Design review of a minibinder for a Hymenobacter lipocalin-like protein

The site on this lipocalin-like domain-containing protein from Hymenobacter posed a problem of mixed chemistry. Aromatic side chains lay among acids, arginines and small polar residues on its strands and loops, so a binder had to cover greasy surface without leaving charges unpartnered. All structures and binding effects here were computed, not measured.

Target sequence: MKYLYTTSLLSAALLLTSCGKDSPQPEPQLQGRWHAVSNTAYNFSASGQLISQEETPDNSYYLVITPDSMHYRDIRDGNSWGSNAYTRQGQEISYGRARATIIELTDHTLSLRFQDTGRTPGMPYQEVEDHYSR

Starting binder, 80 residues: MSELLKKLLSIALKLRLRLASVPSVTPDEEENTVKVIVNGKTVIIHVDEDDPEHVLAEHDGKRKLIRFSNSDIPRYLESV

In the starting model, binder helix 1 ran along target P124 to V128, while helix 2 met target D58, W81 and the charged stretch from D74 to D77. Each trial was built on and compared with the parent, the best design up to then. All swaps were in the binder.

Trial 1. With N70W, in helix 2, computed binding went up. The asparagine had hydrogen-bonded to target D58 and rested against Y61, whereas the tryptophan only grazed target D58, S60 and W81. Binder R18, however, gained a salt bridge to target D58 and contact with Y61, so the benefit may have been indirect. The swap was kept.

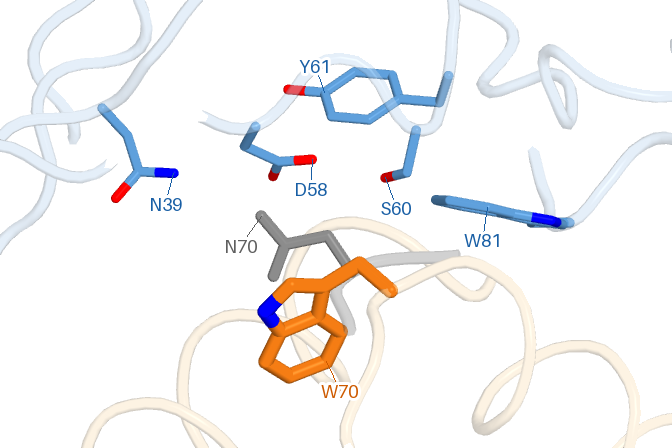
N70W near target D58, S60, Y61 and W81, with the old side chain gray, the new one orange and target residues blue. The close-ups each come from a single predicted structure, whose polar contacts are dashed; only those that persist from model to model count as bonds in the text.

Trial 2. P23E, in strand 1, was strongly disfavored by the calculation. The proline had brushed target R97, but the glutamate found no lasting partner. The binder shifted, and its M1 and L5 left target P124. Losing proline's rigidity may have contributed. The parent stayed.

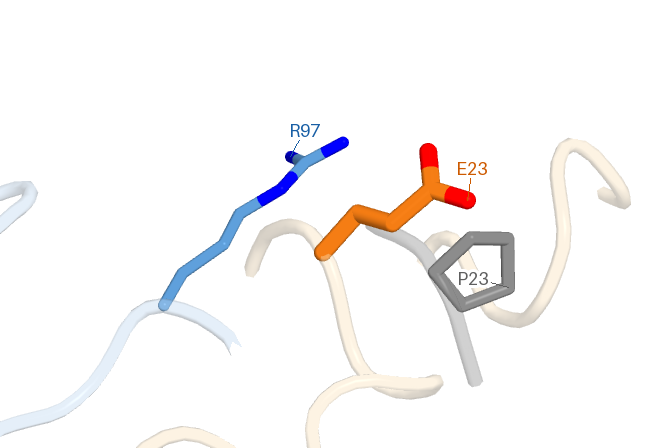
P23E and target R97.

Trial 3. Predicted affinity was lower with S71K, in helix 2, and the swap was dropped. The serine had made only glancing contacts, while the lysine formed a salt bridge with target D74 and lay against W81. Yet binder R18 lost target D58, Y61 and W81, which probably cost more than the new ion pair supplied.

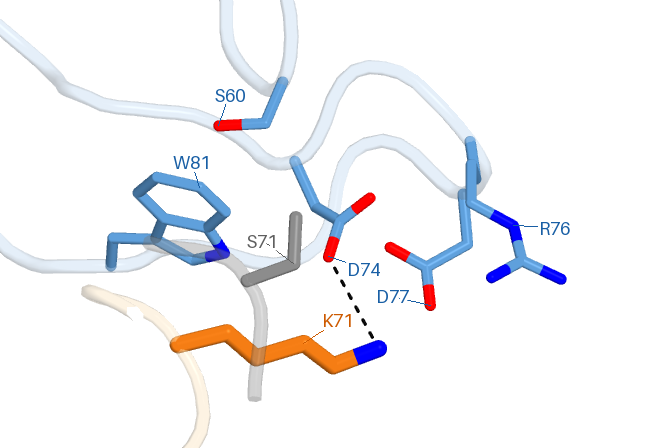
S71K with target S60, D74, R76, D77 and W81.

Trial 4. E78K, also in helix 2, was predicted to strengthen binding. The glutamate had skimmed target W81, and the lysine just reached S80 as well. Elsewhere, binder R18 gained a backbone hydrogen bond with target G82. Reversing the charge may have suited the acidic surroundings, though the direct contacts explained little. This became the parent.

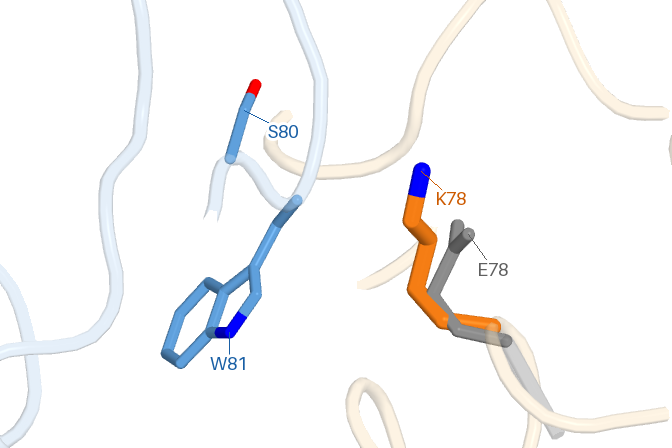
E78K beside target S80 and W81.

Trial 5. The predicted effect of P74I, in helix 2, was positive, and it was carried forward. Both side chains leaned on target W81. Binder W70 now moved off target D58 and onto W81, and binder S71 hydrogen-bonded to target D74. Isoleucine offers a branched nonpolar surface and the backbone NH that proline lacks, which plausibly helped the helix settle around the ring.

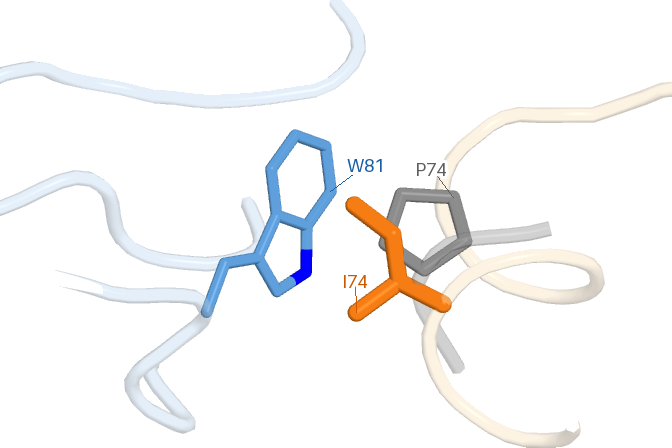
P74I against target W81.

Trial 6. W70N restored the original residue, and computed binding went down sharply. Contact with target S60 and W81 gave way to hydrogen bonds with D58 and S60. The binder slid, and helix 1 lost target N43 and P124. Apparently this parent relied on the aromatic ring to hold its position, and W70 was retained.

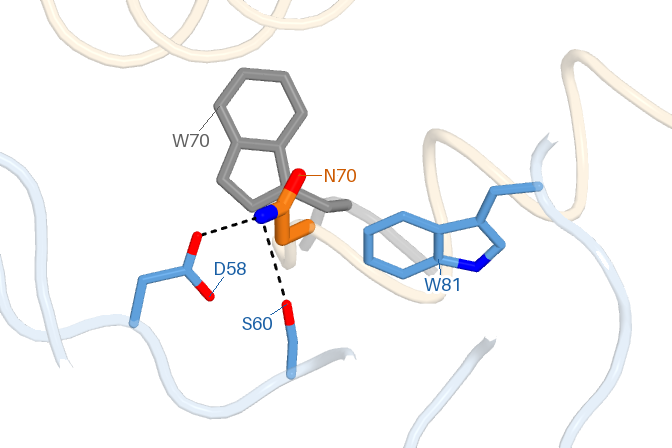
W70N with target D58, S60 and W81.

Trial 7. L9W, in helix 1, was predicted to weaken binding greatly and was discarded. The leucine had fitted against target Y125 and Q126. With tryptophan, the binder could not be placed reliably, suggesting that the ring was too bulky there.

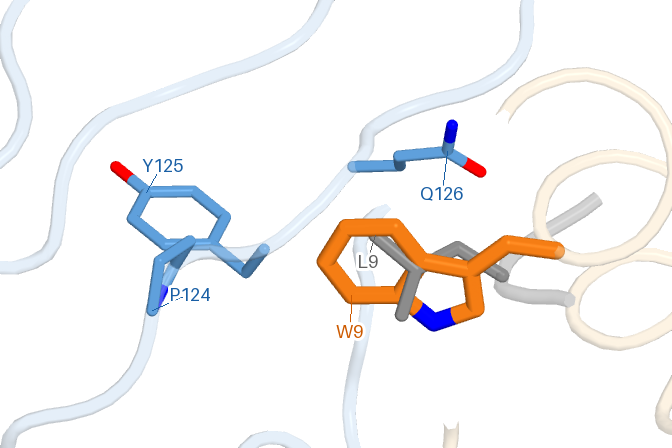
L9W with target P124, Y125 and Q126.

Trial 8. L13F, one helical turn along, left predicted affinity essentially unchanged. The phenylalanine kept leucine's contacts with target Q126, E127 and V128 and extended to F114, Q115 and D116. There seemed to be room for a ring but no reward for it, so L13 remained.

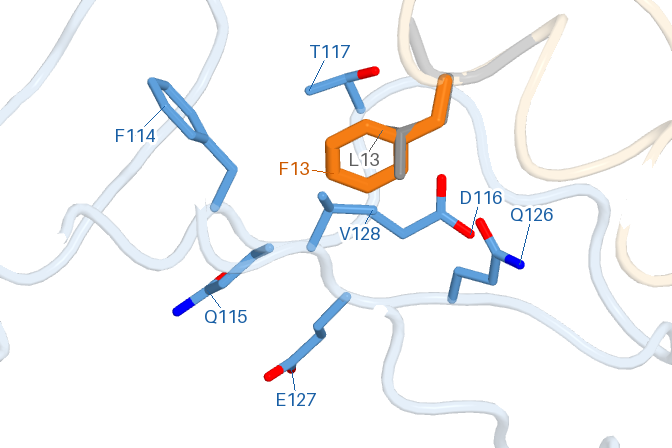
L13F with target F114 to T117 and Q126 to V128.

Trial 9. A20E, in the loop after helix 1, came paired with W70N, and predicted affinity was far lower. In a displaced pose, residue 20 traded its backbone hydrogen bond with target W81 for bonds to N84, G96 and R97, while binder N70 again bonded to target D58 and S60. W70N alone had done similar damage, so the glutamate could not be blamed. Neither swap was kept.

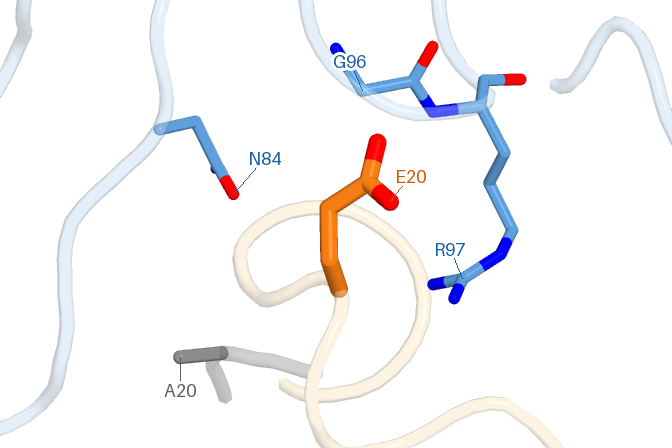
A20E with target N84, G96 and R97, the old binder laid onto the new pose.

Trial 10. For R16S, in helix 1, the predicted effect was strongly negative. The arginine had lain against target G118. The serine hydrogen-bonded to target R97 instead, as the binder moved away from target N43 and P124. Arginine's long reach may have kept the helix in register, and it stayed.

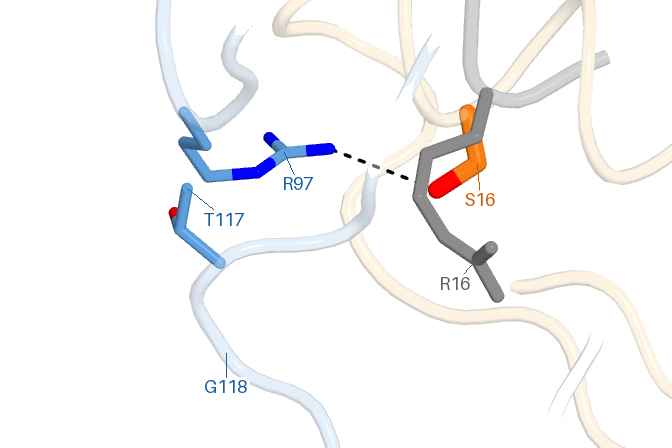
R16S with target R97, T117 and G118.

Trial 11. Computed binding held about level with L9M, and the parent was unchanged. The methionine preserved leucine's contacts with target Y125 and Q126 and added P124. Given the tryptophan result, this spot appeared to accept flexible nonpolar chains of about leucine's size.

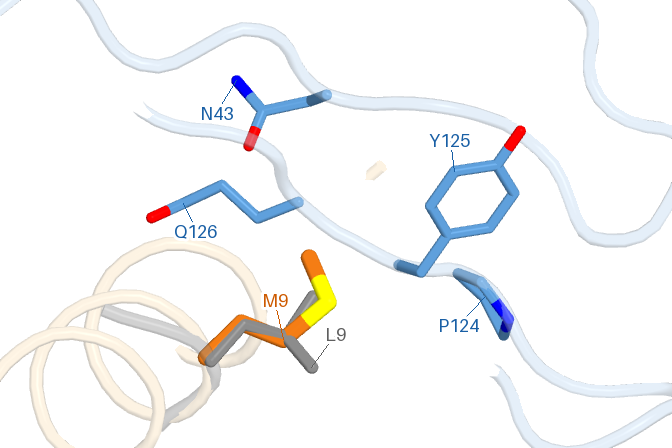
L9M with target N43, P124, Y125 and Q126.

Trial 12. Together, R16A and I74P were heavily disfavored by the calculation and were set aside. They removed the arginine that met target G118 and the isoleucine that met W81, and no dependable binding mode emerged. Both positions had already proved sensitive, so their shares could not be separated.

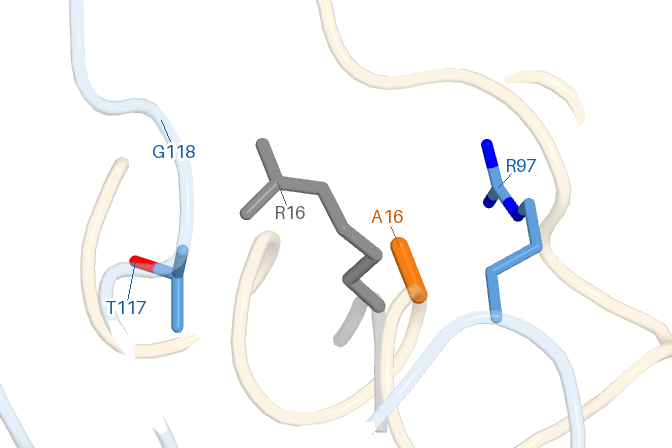
R16A with target R97, T117 and G118.

Trial 13. With R16N, computed binding fell steeply, and the parent stood. Contact with target G118 was replaced by a backbone hydrogen bond to R97, and helix 1 again slipped off target N43 and P124. New salt bridges from binder K14 to target D58 and binder R18 to target D130 did not compensate. Like serine, asparagine seemed unable to stand in for arginine.

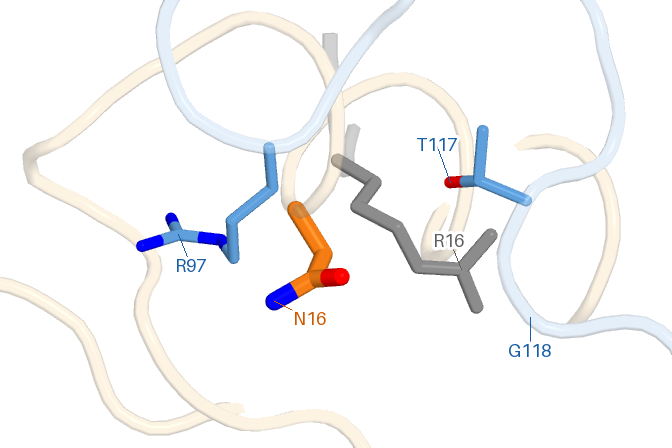
R16N with target R97, T117 and G118.

Trial 14. The combination of A20E and I74P was predicted to weaken binding and was not adopted. The glutamate kept the backbone bond to target W81 and added contact with G82. The proline still touched target W81, but binder W70 lost that ring and binder S71 lost its bond to target D74. This reversed the gains of trial 5, making proline the likelier cause.

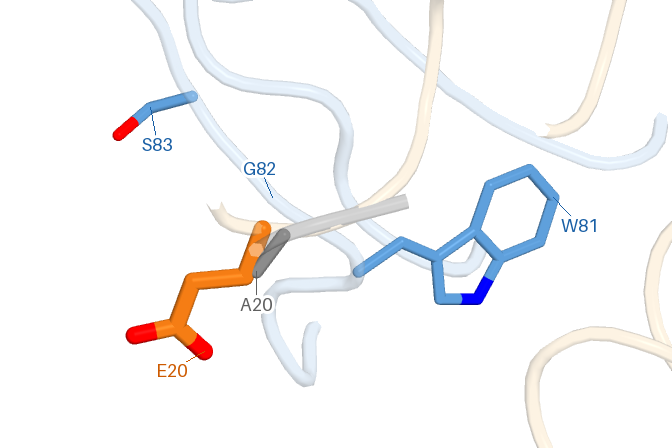
A20E with target W81, G82 and S83.

Trial 15. R16F with K78E gave a much lower predicted affinity, and both were dropped. The binder docked differently, with the phenylalanine on target A98 and F114 rather than G118. Residue 78 lost its hydrogen bond to the backbone of target S80, which a carboxylate could not donate. Either swap might have been responsible.

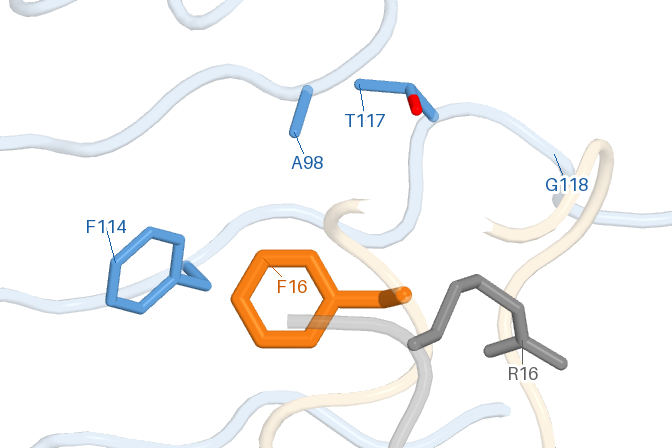
R16F with target A98, F114, T117 and G118.

Trial 16. A20E together with P23E was favored by the calculation, and both were kept. Binder E20 retained the backbone bond to target W81, lay against G82 and hydrogen-bonded to the backbone of S83. Binder E23 only brushed target R97, where the proline had lacked a stable contact, and binder L17 regained a backbone bond to target Y95. P23E had been harmful in an earlier parent and A20E was never tested alone, so the credit belonged to the pair in this setting.

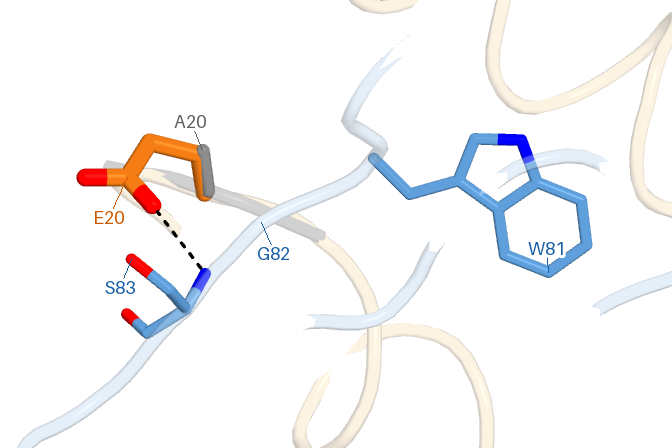
A20E beside target W81, G82 and S83.

The best design overall came from trial 16 and carried A20E, P23E, N70W, P74I and E78K. Its interface was modelled with confidence, and its predicted affinity was far higher than that of the starting binder.

Final sequence: MSELLKKLLSIALKLRLRLESVESVTPDEEENTVKVIVNGKTVIIHVDEDDPEHVLAEHDGKRKLIRFSWSDIIRYLKSV

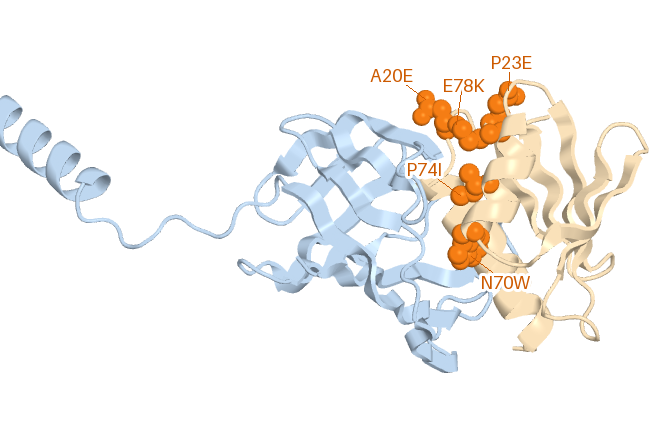
The final complex, with the target pale blue, the binder pale orange and side chains that differ from the start as orange spheres.

The predictions favored a binder that surrounded target W81, with an aromatic at binder position 70, a branched nonpolar residue at 74, lysine at 78 and backbone pairing from 20. Binder R18 linked target D58 with Y61, Y72 and W81, while binder S71, D72 and R75 supplied polar partners for target D74, R76 and D77. On helix 1, leucine-sized side chains at 5, 9 and 13 suited target P124 to V128, L17 covered target F114, and K6 paired with target E54. Arginine was preferred at binder position 16, although it made no firm contact in the final model.

The calculations argued against tryptophan at binder position 9, short polar residues at 16, asparagine at 70, lysine at 71 and proline at 74. Glutamate at 23 was favored only alongside E20. New hydrogen bonds or salt bridges did not pay when they came with R18 losing its partners or helix 1 slipping off target N43 and P124.